# Fitting a minibinder to a Legionella pyrophosphokinase

How does a small helical protein cover a surface where oily side chains lie among polar and positively charged ones? It has to bury hydrocarbon without leaving polar groups stripped of water and short of partners. This is the problem posed by a site on 2-amino-4-hydroxy-6-hydroxymethyldihydropteridine pyrophosphokinase from Legionella, an enzyme of folate synthesis.

The target sequence, possibly one domain of the protein: MILCYLGLGSNLDSPERQLRTAIDALRKLPHSRLIEVASFYRNEAWGKKTQPKFTNTVASLRTRLTPQQLLKHCLEIEQKQKRVRKTRWGARTLDIDILLYGSMKINSTKLTIPHPRMHERDFVLKPLQELLKST

The starting binder, 71 residues long: DEERERRVRELMRRIARQNPNATPTEFLGLILRYFFENPDSESFGEAMALALRMFRELLRSGSFEDFIRRQ

Structure prediction before any mutation:
Amino acid sequence: MILCYLGLGSNLDSPERQLRTAIDALRKLPHSRLIEVASFYRNEAWGKKTQPKFTNTVASLRTRLTPQQLLKHCLEIEQKQKRVRKTRWGARTLDIDILLYGSMKINSTKLTIPHPRMHERDFVLKPLQELLKST
Amino acid sequence: DEERERRVRELMRRIARQNPNATPTEFLGLILRYFFENPDSESFGEAMALALRMFRELLRSGSFEDFIRRQ
Repeated sequence: MILCYLGLGSNLDSPERQLRTAIDALRKLPHSRLIEVASFYRNEAWGKKTQPKFTNTVASLRTRLTPQQLLKHCLEIEQKQKRVRKTRWGARTLDIDILLYGSMKINSTKLTIPHPRMHERDFVLKPLQELLKST
Repeated sequence: DEERERRVRELMRRIARQNPNATPTEFLGLILRYFFENPDSESFGEAMALALRMFRELLRSGSFEDFIRRQ
């Protein structure tokens, strides 16, 4: 099984509930085992933007799914937690990003691993560092 | 590979010397930034995984602050 790290974020309709629902869906992925989930991080510094505040976390997962199969499942989870209400603009119930997939480097039109902007994002780095520190 | 391990240790020390006040979160970002800016097609993933493993060991042993200060 390959160790992967997934970034999760939500800024709509009880973000913590959305994240917990997504985590439950990740526990049910075929050929996979959810290992650990970091604390939920709410970034008040991002509140100067016009968008609602995000709640973010990182999960670690061991899987036999290929990177493309894992991406497909992540997209399906996002779709199932589709937009609540008739908000058309920008609001996202759930985002799931593949941050790392073992030691692989992938650069395709649909998937870039390692995630190209994770090193710039405290909302990724803080929960990822928490998982790296924990036993 | 002992050579890869030696190069990655040297990288970790160089990042620490250049950033003596880095928090663990900032240091993690600096490790990842280095690998994004300096790709190596065959050993990229292995070197990055080793750097992250070394960083994990520093965090879990409580040695990160001593490591940063000594470089």

The binder's second helix lies across target Pro116, Met118 and His119 and reaches a target helix bearing Leu125, Leu128, Gln129 and Leu132. The binder's third helix spans the surface from target Ser103 to Lys133. Every structure and every effect on binding described here is predicted by computation, and none is measured. Each candidate is made from the current lead, the best design so far, and compared with it.

## Phe36→Trp/Leu52→Glu

With Phe36→Trp/Leu52→Glu, the binder is predicted to bind far worse than the starting design. In helix 2, Trp36 keeps the phenylalanine's contacts with target Pro116 and His119 and adds Thr112. In helix 3, Leu52 only grazes target Leu100, whereas Glu52 lies against target Leu132. A carboxylate beside a leucine is plausibly costly, although the larger ring may share the blame. The starting design remains the current lead.

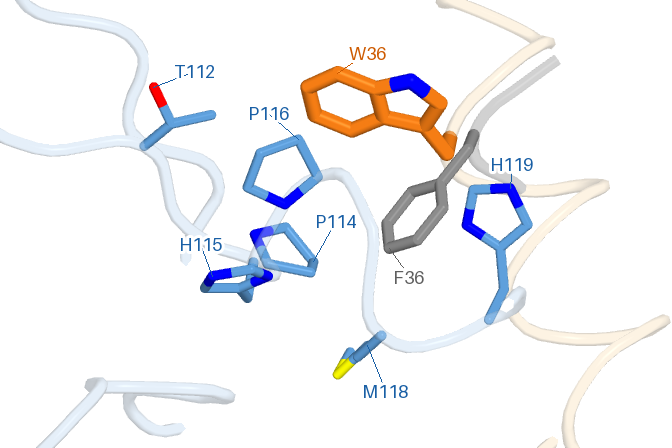
Phe36→Trp near target Pro116 and His119, with the old side chain gray, the new one orange and target residues blue. Each close-up shows one of several predicted models, with close polar atoms joined by dashes; the text follows the consensus of the predictions, so the two can differ.

## Phe44→Ser

The Phe44→Ser candidate is predicted to bind better. From the loop between binder helices 2 and 3, phenylalanine rests on target Lys105 and Pro114. Serine merely brushes Lys105, while binder Ala49 gains contact with target Ser103. Removing the bulky ring may let helix 3 settle more comfortably, so a contact is not necessarily a benefit. This candidate becomes the current lead.

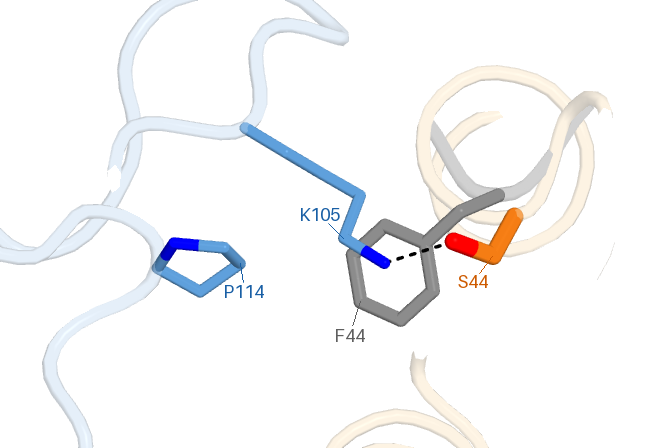
Phe44→Ser beside target Lys105 and Pro114.

## Arg56→Met/Leu59→Phe

Arg56→Met/Leu59→Phe, both in helix 3, gives a candidate predicted to bind far worse. Met56 touches target Leu132 and Lys133 but cannot replace arginine's hydrogen bond to the Leu132 backbone. Phe59 keeps target Gln129 and Lys133 and loses Leu132. Although binder Phe35 gains a backbone hydrogen bond to target Lys105, binder Leu28 parts from target Leu125 and Leu128, suggesting that the pair also unsettles helix 2.

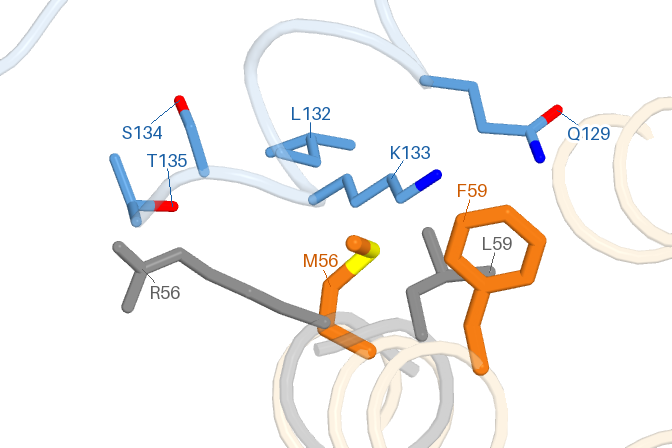
Arg56→Met/Leu59→Phe near target Gln129, Leu132 and Lys133.

## Arg33→Lys/Leu59→Arg

A binder carrying Arg33→Lys/Leu59→Arg is predicted to bind worse. Lys33 meets target His119, as arginine does. Arg59 forms a hydrogen bond to target Gln129, but gives up leucine's contact with target Leu132 and brings a positive charge close to target Lys133. Repulsion and lost packing may outweigh the new bond, though the two mutations' effects are not separated.

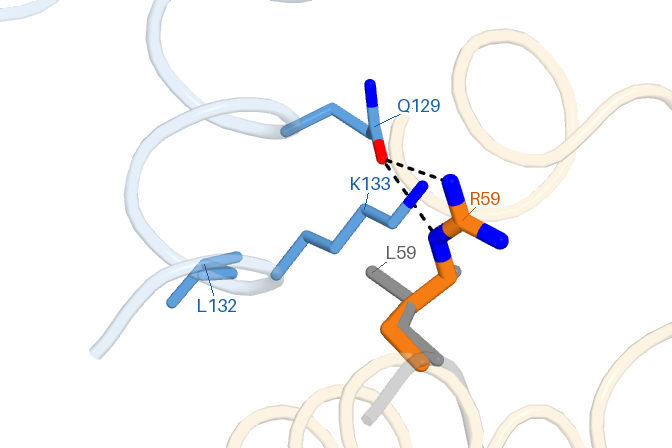
Leu59→Arg among target Gln129, Leu132 and Lys133.

## Leu32→Asp/Met48→Val

After Leu32→Asp/Met48→Val, the design is predicted to bind far worse. In the current lead, Leu32 of helix 2 covers target Met118 and His119, and Met48 of helix 3 covers target Leu100 and Pro114. The candidate cannot be placed reliably on the target, so its contacts are unknown. Burying a charge and shortening a nonpolar side chain are both plausible causes.

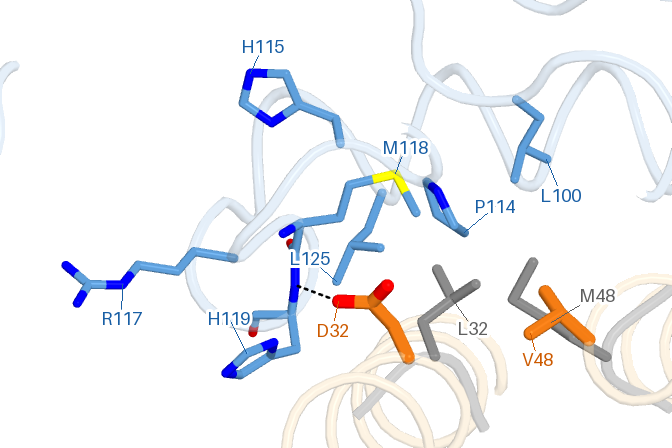
Leu32→Asp/Met48→Val with target residues including Leu100, Pro114, Met118 and His119.

## Leu59→Met

Leu59→Met yields a design that is predicted to bind worse. Methionine stays against target Gln129 and Lys133 but no longer reaches Leu132. Phenylalanine and arginine at binder position 59 lose that same contact, which suggests that leucine's branched shape matters as well as its hydrophobicity.

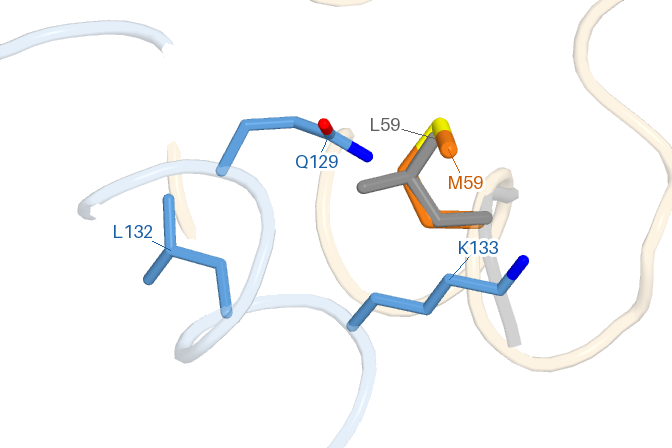
Leu59→Met facing target Gln129, Leu132 and Lys133.

## Arg33→Thr

With Arg33→Thr in helix 2, the candidate is predicted to bind worse. Both side chains touch target His119, so the contacts do not explain the difference. One possibility is that threonine, which branches next to the backbone, suits a helix less well than arginine.

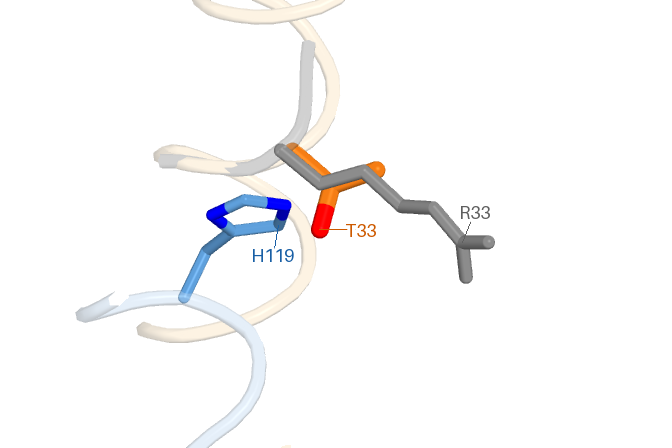
Arg33→Thr next to target His119.

## Arg60→Ala

The Arg60→Ala candidate is predicted to bind worse. From helix 3, arginine lies along target Lys133 and donates a hydrogen bond to the backbone of target Ser134. Alanine loses the bond and scarcely reaches Lys133. Elsewhere, target Gln129 trades contact with binder Pro24 for a hydrogen bond to the backbone of binder Thr25. The long arginine probably helps to hold the end of the target chain.

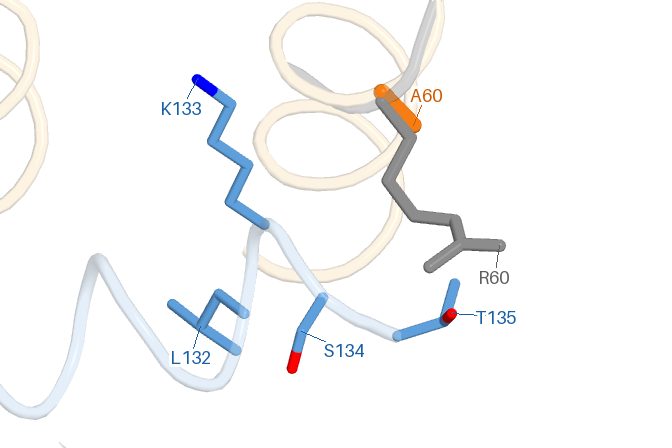
Arg60→Ala alongside target Leu132 through Thr135.

## Leu32→Ile/Ser44→Pro

Combining Leu32→Ile/Ser44→Pro produces a binder predicted to bind worse. Ile32 retains leucine's contacts with target Met118 and His119, while Pro44 loses serine's faint contact with target Lys105. Binder Pro24, Phe55 and Leu59 all leave target Gln129, though new hydrogen bonds form at binder Thr25 and Arg56. A stiffer loop or altered branching in helix 2 could shift how the binder sits.

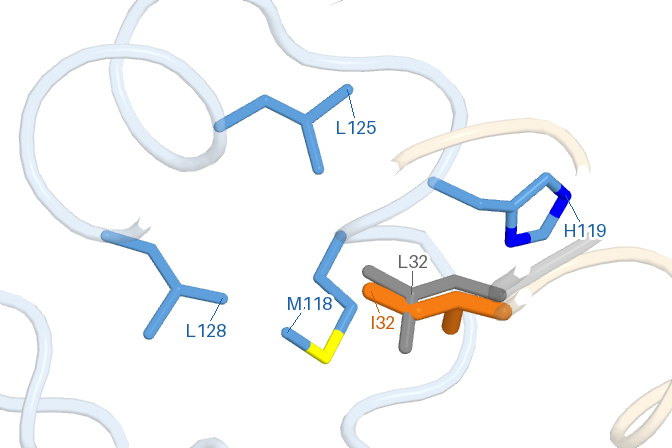
Leu32→Ile near target Met118, His119, Leu125 and Leu128.

## Arg33→Tyr

Given Arg33→Tyr, the binder is predicted to bind worse. Tyrosine preserves the contact with target His119, but binder Pro24 and Phe55 separate from target Gln129, and binder Thr25 from target Lys126. New hydrogen bonds to target Gln129 and Thr135 apparently do not compensate. As with threonine, simply touching His119 seems insufficient to replace arginine.

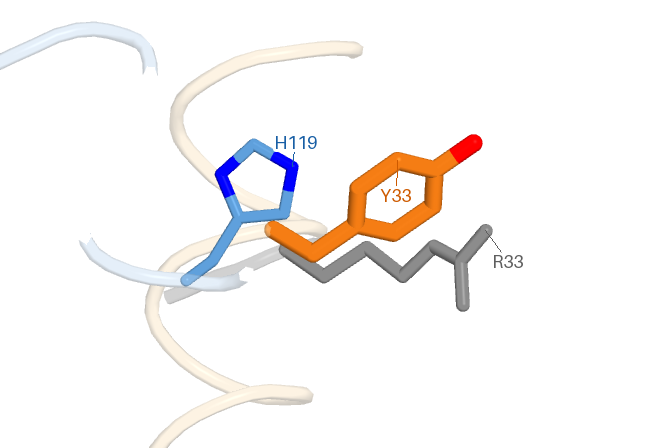
Arg33→Tyr beside target His119.

## Glu46→Lys/Arg56→Leu

The candidate with Glu46→Lys/Arg56→Leu is predicted to bind far worse. In the current lead, these helix 3 residues make hydrogen bonds, Glu46 to target Ser103 and Arg56 to the backbone of target Leu132. No dependable arrangement of the new complex emerges. Leucine's side chain cannot donate a hydrogen bond and lysine reverses a charge, so either could contribute.

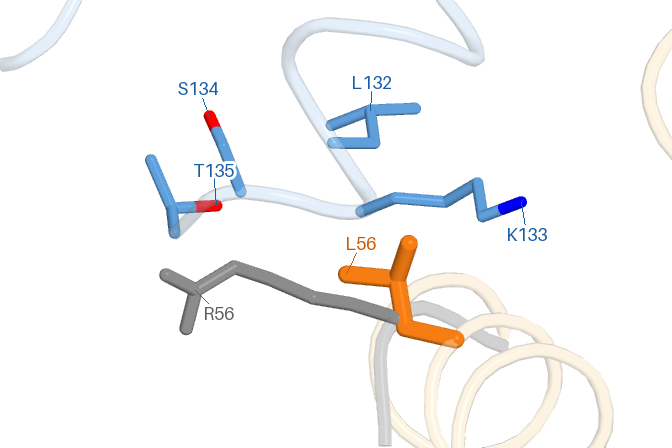
Arg56→Leu with target Leu132 through Thr135.

## Gly45→Ala

Gly45→Ala adds a methyl group at the start of helix 3, and the design is predicted to bind far worse. Glycine lightly touches target Ser103 and Lys105; alanine skims only Ser103, and binder Arg56 gains contact with target Thr135. These small changes do not account for so large an effect. Glycine may permit a backbone shape or a close approach that alanine hinders.

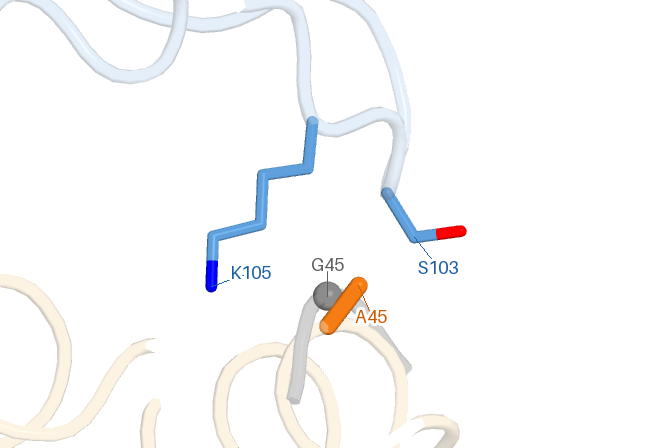
Gly45→Ala near target Ser103 and Lys105.

## Phe55→Ser

With Phe55→Ser, the design is predicted to bind far worse. The ring projects from helix 3 onto target Gln129 and Leu132, whereas serine makes no lasting contact. This single mutation suggests that covering the target helix here is important. Compare binder position 44, where the same substitution is favored: the value of an aromatic ring depends on its surroundings.

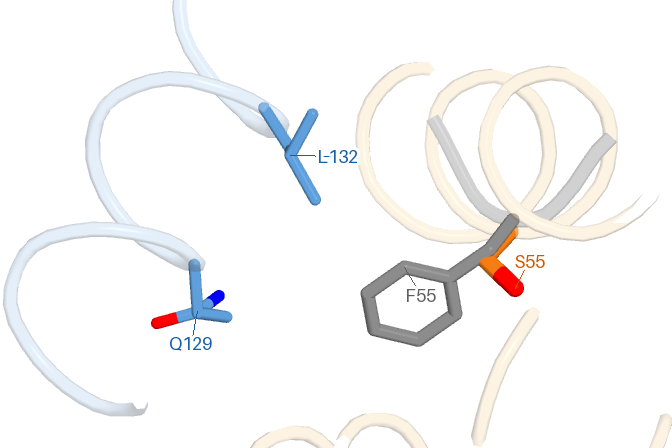
Phe55→Ser opposite target Gln129 and Leu132.

## Glu46→Ala/Phe55→Met

Glu46→Ala/Phe55→Met gives a candidate that is predicted to bind worse. Ala46 loses glutamate's hydrogen bond to target Ser103 and most of the contact. Met55 fails to hold target Gln129 and Leu132, and binder Leu59 also slips off Gln129. A flexible nonpolar chain seems a poor substitute for the broad ring, though the lost hydrogen bond may count too.

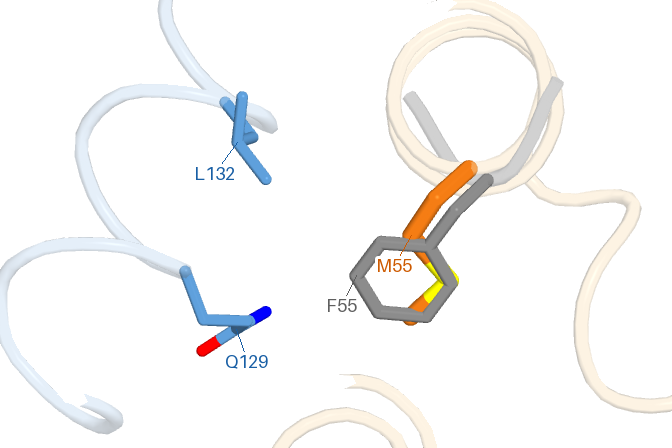
Phe55→Met with target Gln129 and Leu132.

## Arg56→Phe

A binder bearing Arg56→Phe is predicted to bind far worse. Arginine both rests against target Leu132 and bonds to its backbone; with phenylalanine, the binder's placement becomes uncertain. Methionine, leucine and phenylalanine at this position all accompany large predicted losses, and only this candidate isolates the position. A reasonable inference is that it needs a long polar side chain.

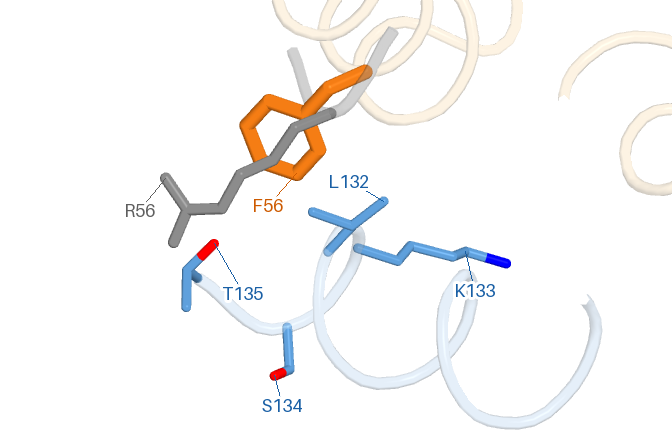
Arg56→Phe and target Leu132 through Thr135.

## Pro39→Gln/Phe55→Ser

The Pro39→Gln/Phe55→Ser candidate is predicted to bind far worse. In the binder loop, position 39 loses its backbone hydrogen bond to target Lys105, which bonds instead to the backbones of binder Phe35 and Asn38. Ser55 again lets go of target Gln129 and Leu132. Since Phe55→Ser alone carries a large predicted penalty, little can be concluded about Pro39.

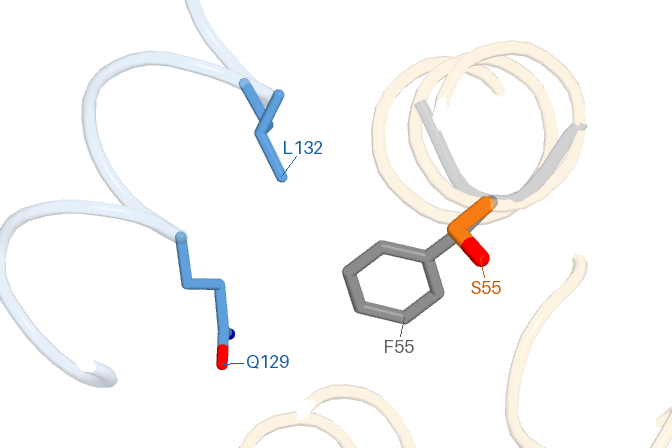
Phe55→Ser in this candidate, near target Gln129 and Leu132.

## Thr25→Val/Ala49→Val

With Thr25→Val/Ala49→Val, the binder is predicted to bind better. In helix 2, valine replaces threonine's hydroxyl with a methyl group, keeps target Leu125 and Lys126, and adds Gln129. In helix 3, Val49 meets target Ser103 as alanine does, with a larger side chain. Fuller nonpolar packing is a likely explanation, but neither mutation can be credited alone. Both join Ser44 in the current lead.

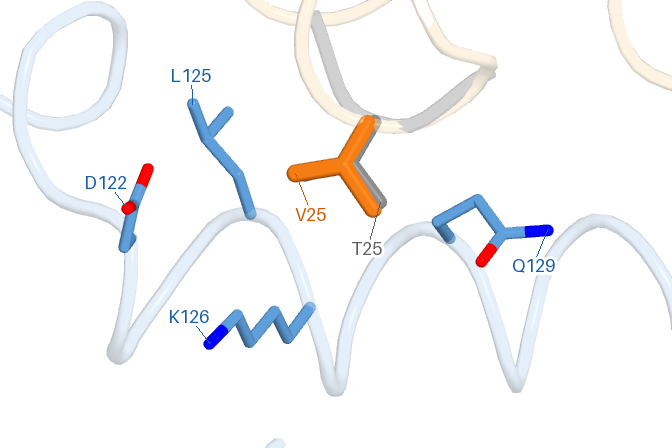
Thr25→Val among target Asp122, Leu125, Lys126 and Gln129.

## The final design: Thr25→Val/Phe44→Ser/Ala49→Val

The best design overall carries Thr25→Val/Phe44→Ser/Ala49→Val and is predicted to bind far better than the starting binder. Its interface is modelled with confidence.

The final sequence: DEERERRVRELMRRIARQNPNATPVEFLGLILRYFFENPDSESSGEAMVLALRMFRELLRSGSFEDFIRRQ

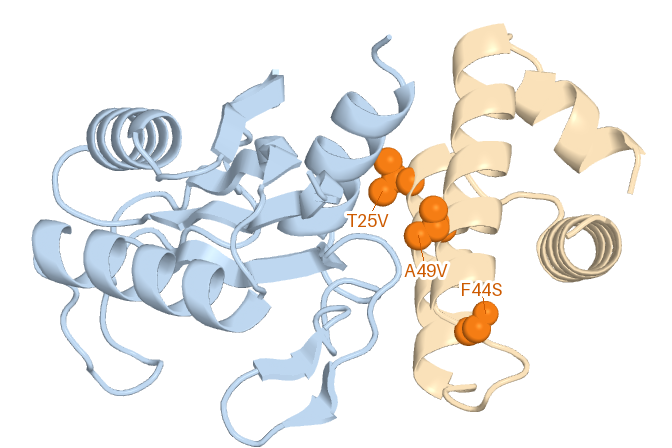
The whole final complex, with the target pale blue, the binder pale orange and the side chains that differ from the start as orange spheres.

## What this target wants from a binder

The predictions favor a closely fitted nonpolar surface against the target helix running through Leu125, Leu128, Gln129 and Leu132. Binder Pro24, Val25, Leu28, Phe55 and Leu59 supply it, with the most direct evidence for a large ring at 55 and leucine at 59. Binder Leu32, Phe36 and Met48 extend this cover over target Leu100, Pro114, Pro116, Met118 and His119, although none is tested alone.

Around that surface, the predictions favor long polar side chains: binder Arg33 at target His119, and binder Arg56 and Arg60 near the end of the target chain. By target Ser103 and Lys105, they favor small binder residues, Ser44 and Gly45, with Glu46 and Val49 resting on Ser103. In the final model, Arg60 bonds to the target backbone, while Glu46 and Arg56 keep their contacts without their earlier hydrogen bonds, so those bonds may not be their whole contribution.

The predictions argue against a bulky ring at binder position 44, enlarging Gly45, shrinking Phe55 or Arg60, and making position 56 hydrophobic. With less certainty, because the evidence comes from paired mutations, they also disfavor charges at binder positions 32, 52 and 59, where a side chain faces nonpolar target surface or a like charge.